Researcher: The binder covers a patch of loops, helix and strand on its target, D-ribose pyranase.

The target sequence is: MKKGTVLHSGISSVISRLGHTDTVVVCDAGLPIPSTTERIDLALTQGVPGFLQVVDVVTQEMQVEAAILAEEIKQHNPQLHETLLGQIERLQQHQGNTITVRYVSHEQFKLKTADSQAVIRSGECSPYANIILCAGVTF

The starting design, a 67-residue minibinder, is: HRRRRRRLMRLFSMLRSLIERLRRYRRLRRKNRGDPEAQEILRRKIINTIEKIFEYIELIREVIASA

The predicted pose of the binder on its target:
């Protein structure tokens, strides 16, 4: 069930169509978005909307069972990385499940982006601010 | 009885969505004929979508049979 707090019709539509094992990507302003997936471009200007803000909004409407990050975020964006992990922990508590966090190389991340149902582009300018959200089942 | 009906409605709704997804991927393949990497990715997406369609058909059969 979805509550209508997400006003963006494209995001709401994608989330409503997700089945188990489908993925959605939230990305920074610089991530290349393949032609094989739906592009939802929210970037208004530098930094707006922020990556963490977009992740928060999307995960309010979506049951998440796993998240995939690029390993490079650990070294090149450690403060955002730490904040993101805290956000995922709170989401996990709210959902009542376990969210598995996996790390892959940035090159592997870009390949996996092509398999997603949609890529939601934020205005985030800090490096490696990208996440693959893996849809879970609701019981 | 109502629980079973609701589950069937959800399964059919997902099946319809998967068929629409398949149609979308076929359109994207035509639009991207000049891009071999896109062709291979979309081929994989089409195969995976077809597999999910069969899985949902089987789930529907199981729900009907469990009545």
């Amino acid at each position: 069930m979805k509550k209508g707090t997400v006003l963006h019709s494209g995001i709401s539509s994608v989330i409503s169509r997700l089945g188990h094992t489908d993925t959605v990507v939230v990305c920074d302003a610089g991530l290349p978005i393949p032609s094989t997936t739906e592009r939802i471009d929210l970037a208004l200007t530098q930094g707006v909307p922020g990556f963490l803000q977009v992740v928060d909004v999307v995960t309010q409407e979506m049951q998440v069972e796993a998240a995939i990050l690029a390993e490079e975020i650990k070294q090149h964006n450690p403060q955002l990385h730490e904040t993101l992990l805290g956000q995922i922990e709170r989401l996990q508590q709210h959902q009542g499940n376990t969210i598995t966090v996996r790390y892959v190389s940035h090159e592997q991340f870009k390949l996996k982006t092509a398999d997603s149902q949609a890529v939601i582009r934020s205005g985030e300018c800090s490096p490696y601010a990208n996440i693959i959200l893996c849809a879970g089942v609701t019981f | 009885h109502r629980r079973r009906r609701r589950r069937l409605m959800r399964l059919f709704s997902m099946l319809r969505s998967l068929i629409e997804r398949l149609r979308r991927y076929r359109r994207l393949r035509r639009k991207n004929r000049g891009d071999p990497e896109a062709q291979e990715i979309l081929r994989r997406k089409i195969i995976n979508t077809i597999e999910k369609i069969f899985e949902y058909i089987e789930l529907i059969r199981e729900v009907i049979a469990s009545a």

How should I read the substitutions?

Modeller: Each round is compared with the template, the best design so far. All structures and binding effects here are predicted by computation, not measured. Substituted residues are always the binder's, and the residues they contact are the target's.

Researcher: What comes of Leu28 to Ser in helix 1, with Ile41 to Gln and Lys45 to His in helix 2?

Modeller: The design ranks far lower. In the template, Leu28 grazes Ser35 and Thr36, Ile41 rests against Thr36 and Ala114, and Lys45 hydrogen-bonds to the backbone of Thr36, Ala114 and Ser116. The variant has no reliable placement, and the blame cannot be divided.

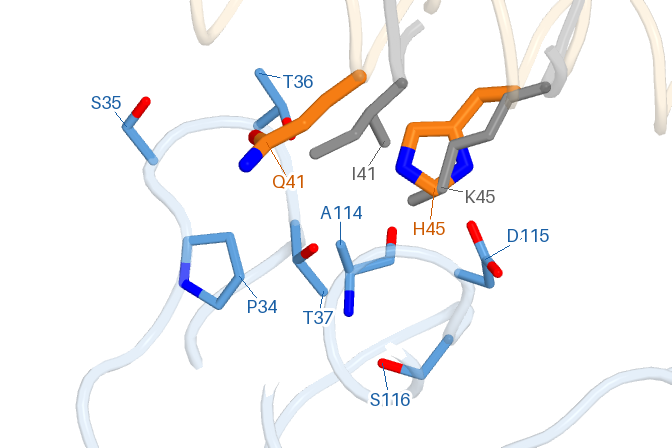
Lys45 to His and Ile41 to Gln near target Thr36 and Ala114, with old side chains gray, new ones orange and target residues blue. Throughout, dashed lines are the polar contacts of just the one model drawn; the text follows the consensus of the predictions, so the two can differ.

Researcher: And Lys45 to Glu alone?

Modeller: Binding is far less likely, by the model, and no dependable pose emerges. Lysine can donate hydrogen bonds to backbone carbonyls and lies against Asp115. Glutamate cannot donate them and would probably repel that aspartate.

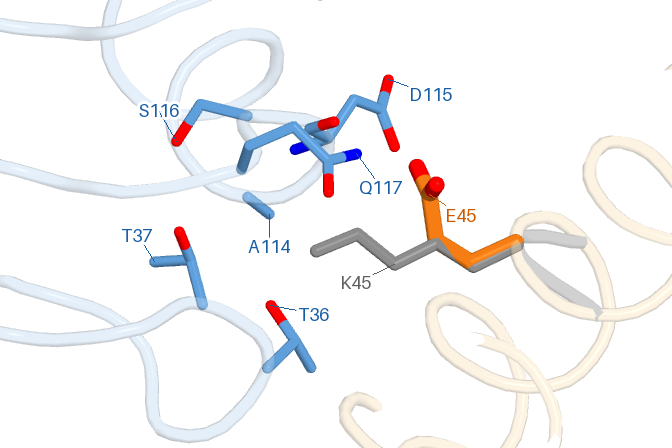
Lys45 to Glu, laid onto the earlier design's pose, near target Thr36, Ala114, Asp115 and Ser116.

Researcher: What about Lys45 to Arg, with Met14 to Leu and Arg26 to Phe in helix 1?

Modeller: It ranks lower, with its position uncertain. Met14 only brushes Arg17, Leu18 and Gly19, and Arg26 has no stable contact. Arginine keeps the charge at 45 but may fit lysine's backbone site poorly, though the other substitutions could contribute.

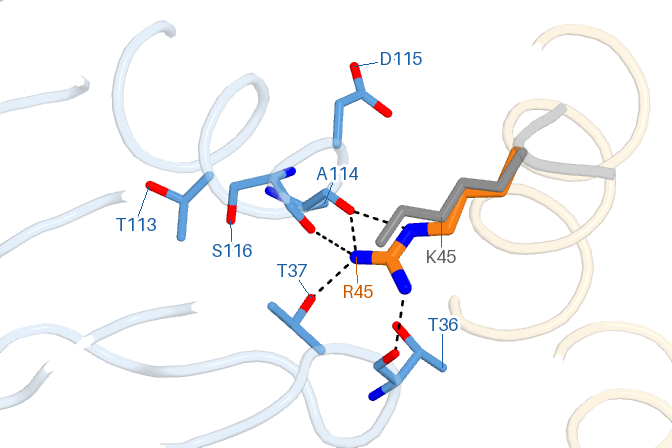
Lys45 to Arg near target Thr36, Ala114 and Ser116.

Researcher: Arg21 to Tyr in helix 1, Asp35 to His in the loop and Lys52 to His in helix 2?

Modeller: The predicted effect is strongly negative. Arg21 and Lys52 both form salt bridges with Asp22. Arg21 also hydrogen-bonds to Gln117 and the Arg17 backbone, and Lys52 to Thr21 and the His20 backbone, while Asp35 hardly reaches Ser35. Removing positive charge around Asp22 may explain why no clear pose remains.

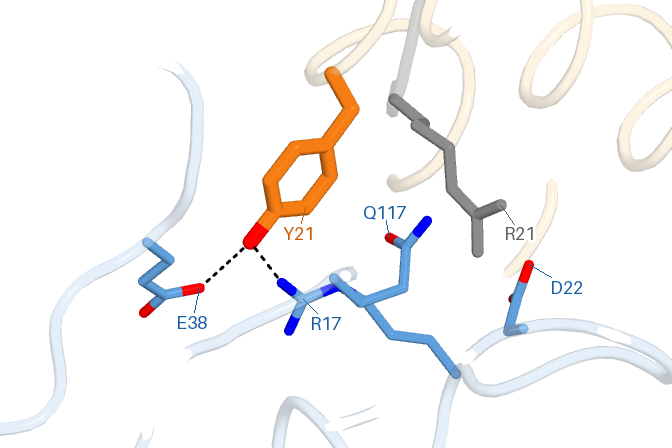
Arg21 to Tyr near target Arg17, Asp22 and Gln117.

Researcher: How does Tyr25 to Ala in helix 1 fare?

Modeller: It ranks much lower and cannot be placed reliably. Tyr25 hydrogen-bonds to Gln117, and alanine has neither the reach nor the hydroxyl, suggesting that this bond or the ring's bulk matters.

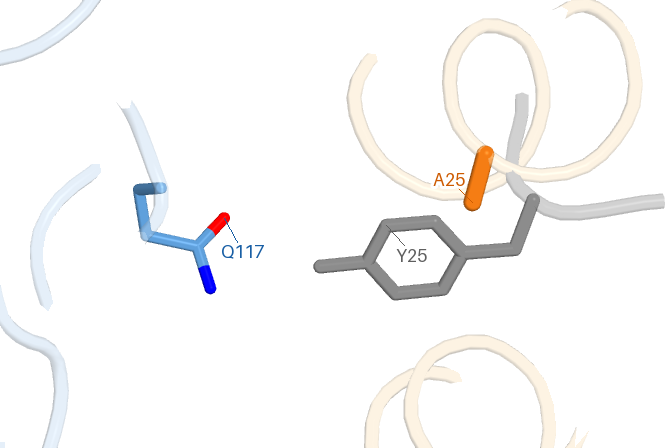
Tyr25 to Ala near target Gln117.

Researcher: And Ile41 to Val?

Modeller: This ranks higher and becomes the template. Valine sits against Thr36 and Ala114 just as isoleucine does. The smaller side chain may fit more comfortably, but the contacts do not explain the gain.

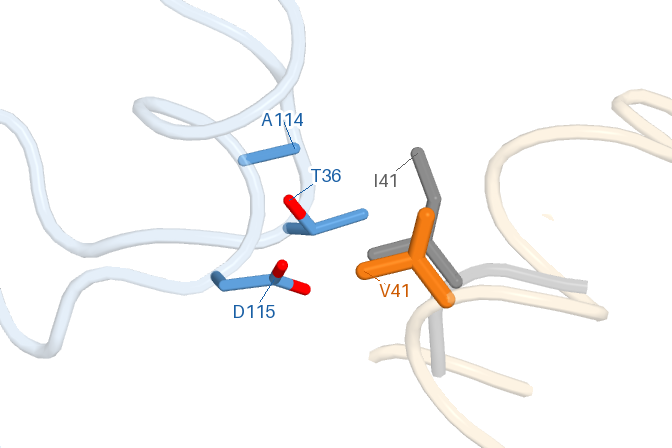
Ile41 to Val near target Thr36 and Ala114.

Researcher: What about Arg7 to Lys and Leu28 to Gln in helix 1, with Asn48 to Tyr in helix 2?

Modeller: The predicted effect is negative. Unlike asparagine, Tyr48 hydrogen-bonds to Thr21 and Asp22, while position 7 stays unengaged and 28 marginal. Lys45 gains a bond to Thr37, but Asn32 loses its bond to Ser35 and Lys52 its salt bridge to Asp22. Those losses may outweigh the gains.

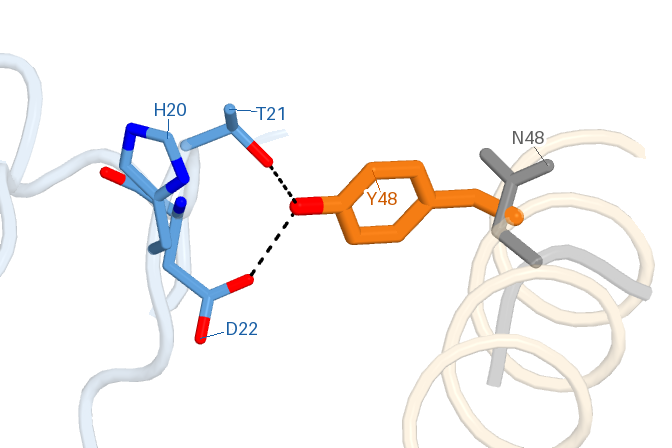
Asn48 to Tyr near target His20, Thr21 and Asp22.

Researcher: Asn32 to Arg in helix 1, Asp35 to Ala and Tyr56 to Phe in helix 2?

Modeller: By the model, that is much less likely to bind. In the template, Asn32 hydrogen-bonds to Ser35, Asp35 skims it, and Tyr56 leans on Phe139. Without a trustworthy pose for the variant, the cause is unresolved.

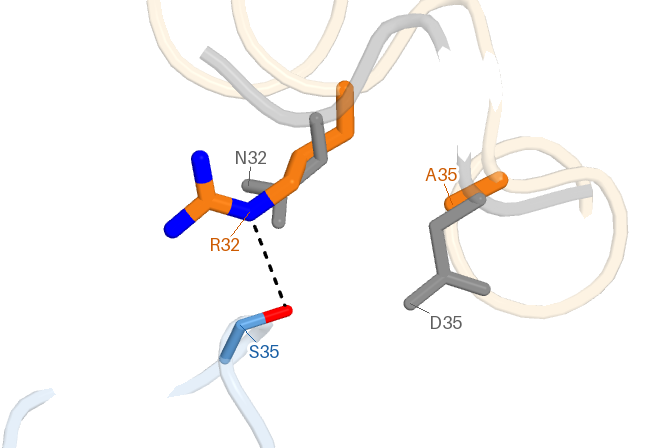
Asn32 to Arg and Asp35 to Ala near target Ser35.

Researcher: What follows from Val41 to Thr, Leu42 to His and Lys45 to Leu, all in helix 2?

Modeller: A far lower rank, and no settled pose. The nonpolar side chains against Thr36 become more polar, and leucine cannot make Lys45's hydrogen bonds. Either could hurt.

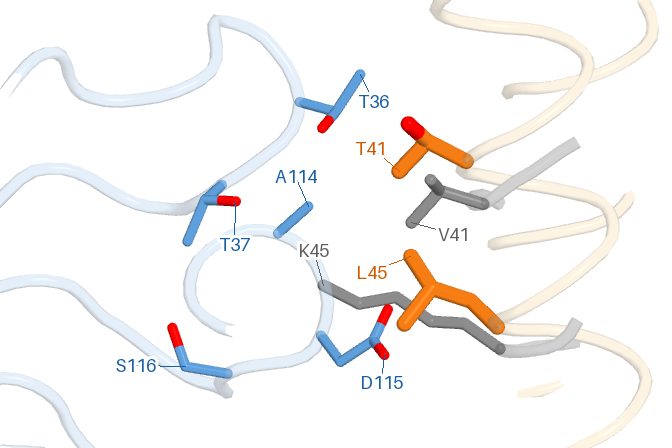
Lys45 to Leu and Val41 to Thr near target Thr36, Ala114 and Ser116.

Researcher: And Arg21 to Met, with Ala38 to Val and Arg44 to Gln in helix 2?

Modeller: The predicted effect is large and negative, leaving the placement uncertain. Ala38 only grazes Ser35 and Thr36, but Arg21 pairs with Asp22 and Arg44 with Asp115. Neutral replacements cannot form those salt bridges, which is a plausible cause.

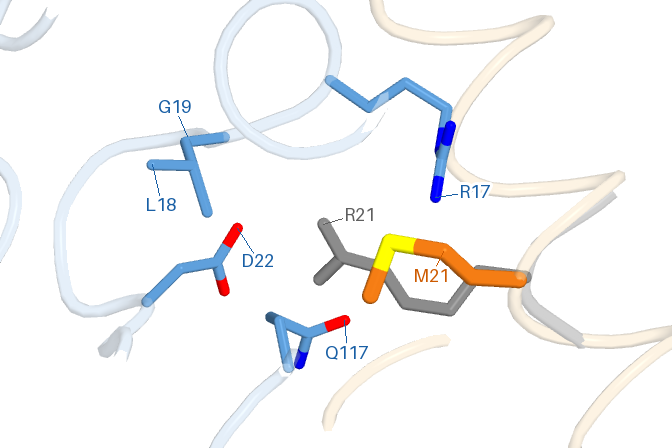
Arg21 to Met, laid onto the earlier design's pose, near target Arg17, Asp22 and Gln117.

Researcher: Met14 to Leu with Arg29 to Lys, both in helix 1?

Modeller: The pair ranks lower. Methionine lightly touches Arg17, Leu18 and Gly19, leucine only Leu18, and position 29 has no lasting contact either way. Methionine's longer, flexible chain may follow this surface better.

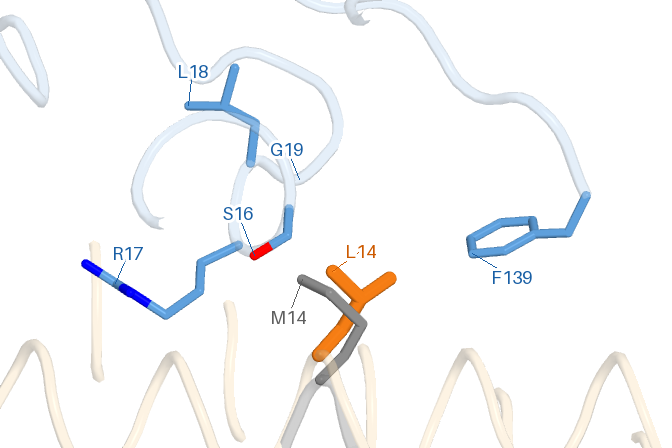
Met14 to Leu near target Arg17, Leu18 and Gly19.

Researcher: How about Ser17 to Phe in helix 1, Val41 to Ile and Lys52 to Gln?

Modeller: The rank is about the same, so the template stays. Phe17 lies against Arg17, and Met14 packs more closely. Gln52 hydrogen-bonds to Asp22 and the His20 backbone but gives up the salt bridge and Thr21. Ile41 and Lys45 lose contacts with Thr36, and Asn32 its bond to Ser35. Gains and losses may cancel.

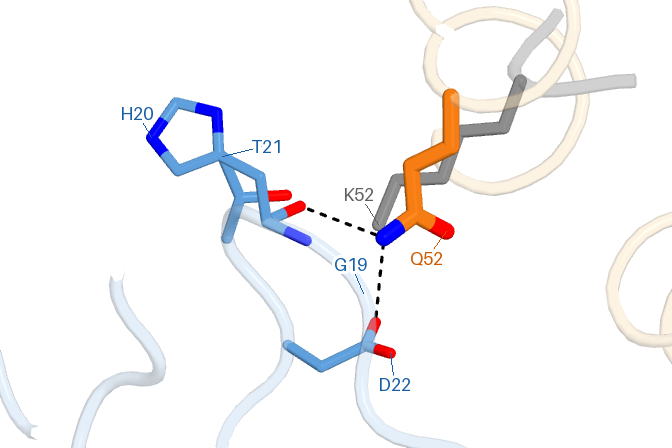
Lys52 to Gln near target His20, Thr21 and Asp22.

Researcher: Arg7 to Lys, Ser13 to Phe and Ser17 to Val, along helix 1?

Modeller: Binding becomes more likely, by the model, and all three carry forward. Val17 packs against Arg17, which serine only grazes, and Phe13 brushes Ser16 and Arg17. Lys7 remains unengaged. Met14 also settles onto Arg17, and Arg10 hydrogen-bonds to the backbone of Ser16 and Leu18. Nonpolar cover for the carbon chain of target Arg17 may be what helps.

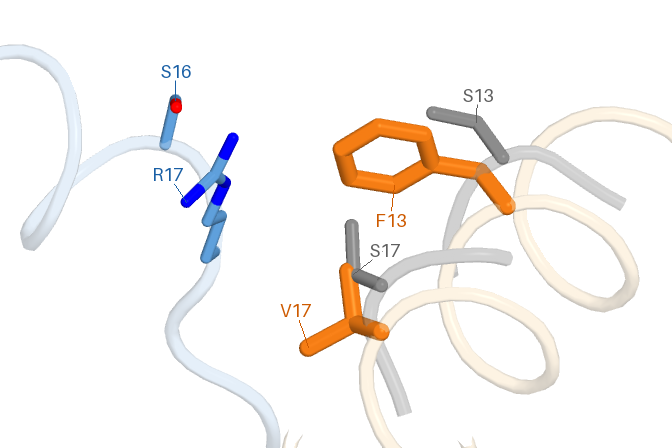
Ser17 to Val and Ser13 to Phe near target Ser16 and Arg17.

Researcher: And Val17 to Phe alone?

Modeller: It ranks lower. The ring still meets Arg17, but Arg10's bonds to the target backbone and Met14's packing against Arg17 disappear. In this template, which already has Phe13, another large ring may crowd its neighbours.

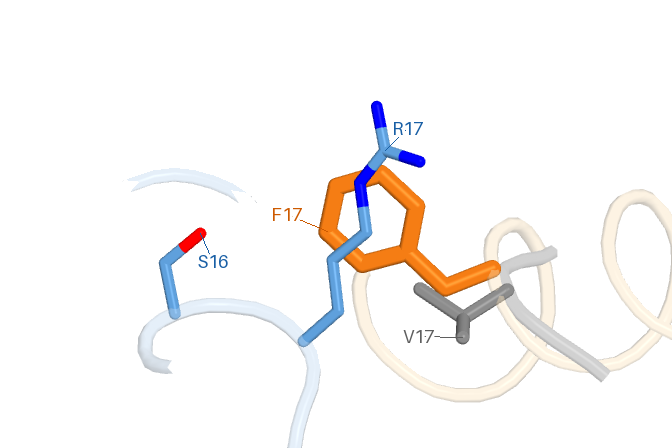
Val17 to Phe near target Ser16 and Arg17.

Researcher: What do Asn32 to Tyr and Asn48 to Tyr do?

Modeller: Their predicted effect is positive, and both join the template. Tyr32 trades a hydrogen bond to Ser35 for packing, while Tyr48 bonds to Thr21 and to Asp22's side chain and backbone. Lys7 and Leu11 now meet Phe139, although Tyr25 loses its Gln117 bond and Val41 and Lys45 lose contacts with Thr36. Tyr48 also appears in an earlier, lower-ranking variant, so its company seems to matter.

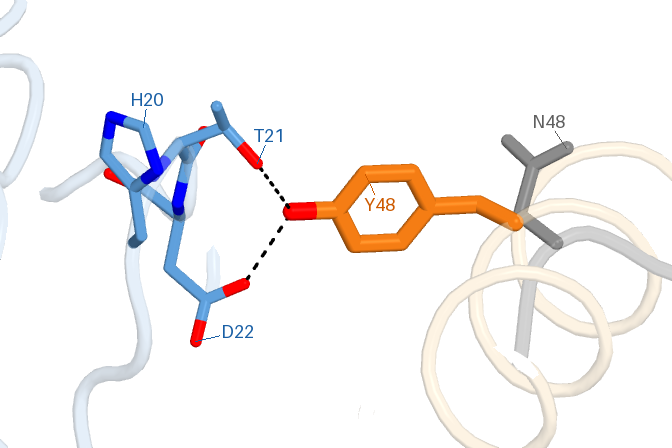
Asn48 to Tyr beside target His20, Thr21 and Asp22.

Researcher: Arg2 to Glu, Leu18 to Ser and Leu28 to Gln, all in helix 1?

Modeller: The design ranks higher and is the new template. Binder positions 2 and 18 have no steady contact before or after. Gln28 skims Ser35 as well as Thr36, and Tyr32 gains a hydrogen bond to the Ser35 backbone. That bond may help, but no single substitution can take the credit.

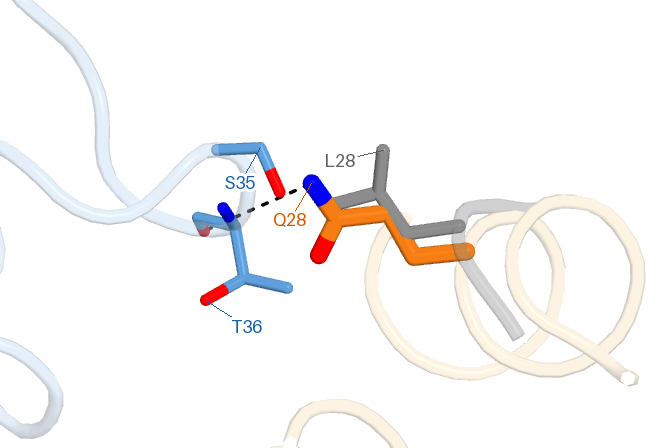
Leu28 to Gln near target Ser35 and Thr36.

Researcher: What about Arg29 to Lys, with Glu51 to Arg in helix 2?

Modeller: The predicted effect is roughly neutral, and neither is kept. Both positions lack a regular partner on the target, which may be why even a charge reversal matters little.

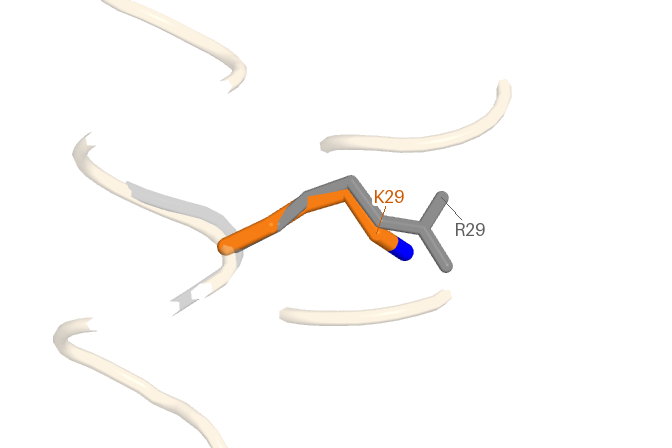
Arg29 to Lys, with no target residue close enough to draw.

Researcher: Arg5 to Met in helix 1 and Ile57 to Arg in helix 2?

Modeller: By the model, binding is about as likely, so the template stands. Neither position engages the target. Binder Glu20 gains a salt bridge with Arg17, without evident benefit.

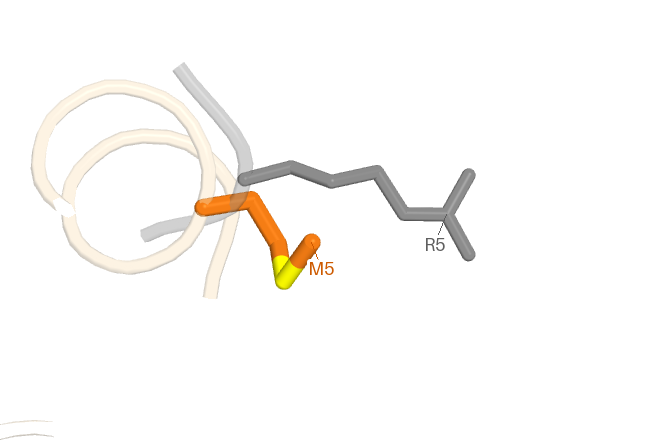
Arg5 to Met, with no target residue near enough to show.

Researcher: And Lys7 to Ile?

Modeller: It ranks about level and is not adopted. Both side chains rest on Phe139, suggesting that this contact depends on hydrocarbon more than charge.

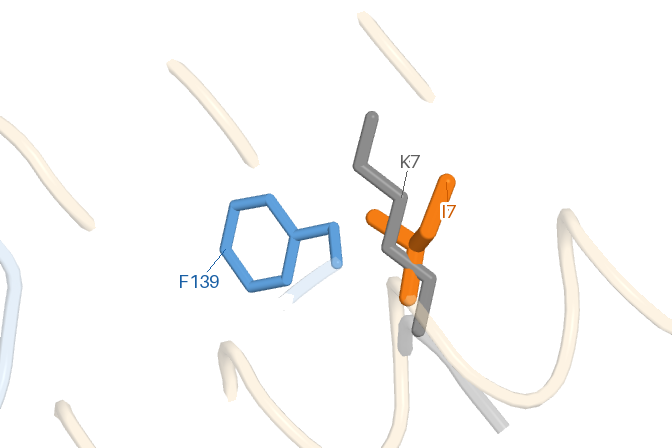
Lys7 to Ile near target Phe139.

Researcher: Which design is best overall?

Modeller: The one carrying Glu2, Lys7, Phe13, Val17, Ser18, Gln28, Tyr32, Val41 and Tyr48. It ranks far higher than the start, and its interface is predicted with confidence.

Its sequence is: HERRRRKLMRLFFMLRVSIERLRRYRRQRRKYRGDPEAQEVLRRKIIYTIEKIFEYIELIREVIASA

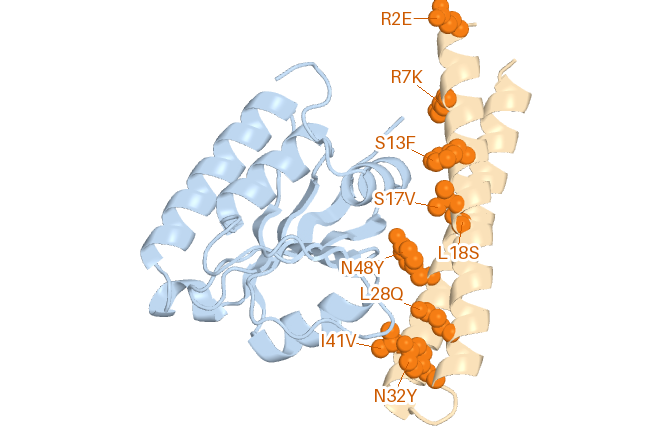
The whole final complex, with the target pale blue, the binder pale orange and side chains that differ from the start as orange spheres.

Researcher: What does this target want from a binder?

Modeller: The predictions favor lysine at binder position 45, bonding to the backbone of Ala114 and Ser116, and arginines at 21 and 44, pairing with Asp22 and Asp115. Tyr48 and Lys52 supply hydrogen bonds along target His20 to Asp22, though the salt bridge from 52 appears dispensable.

Around these polar contacts, they favor close packing: Phe13, Met14 and a compact Val17 over Arg17, the carbon chains of Lys7 and Leu11 against Phe139, Tyr32 and Leu42 on the loop holding Ser35 and Thr36, and a small Val41 against Ala114. Many of these preferences come from contacts or combined substitutions, so they are tentative.

The clearest things to avoid, each predicted to hurt on its own, are glutamate at 45, alanine in place of Tyr25 and phenylalanine in place of Val17. Every variant that replaces Lys45 or Arg21 ranks lower, so the predictions favor keeping both.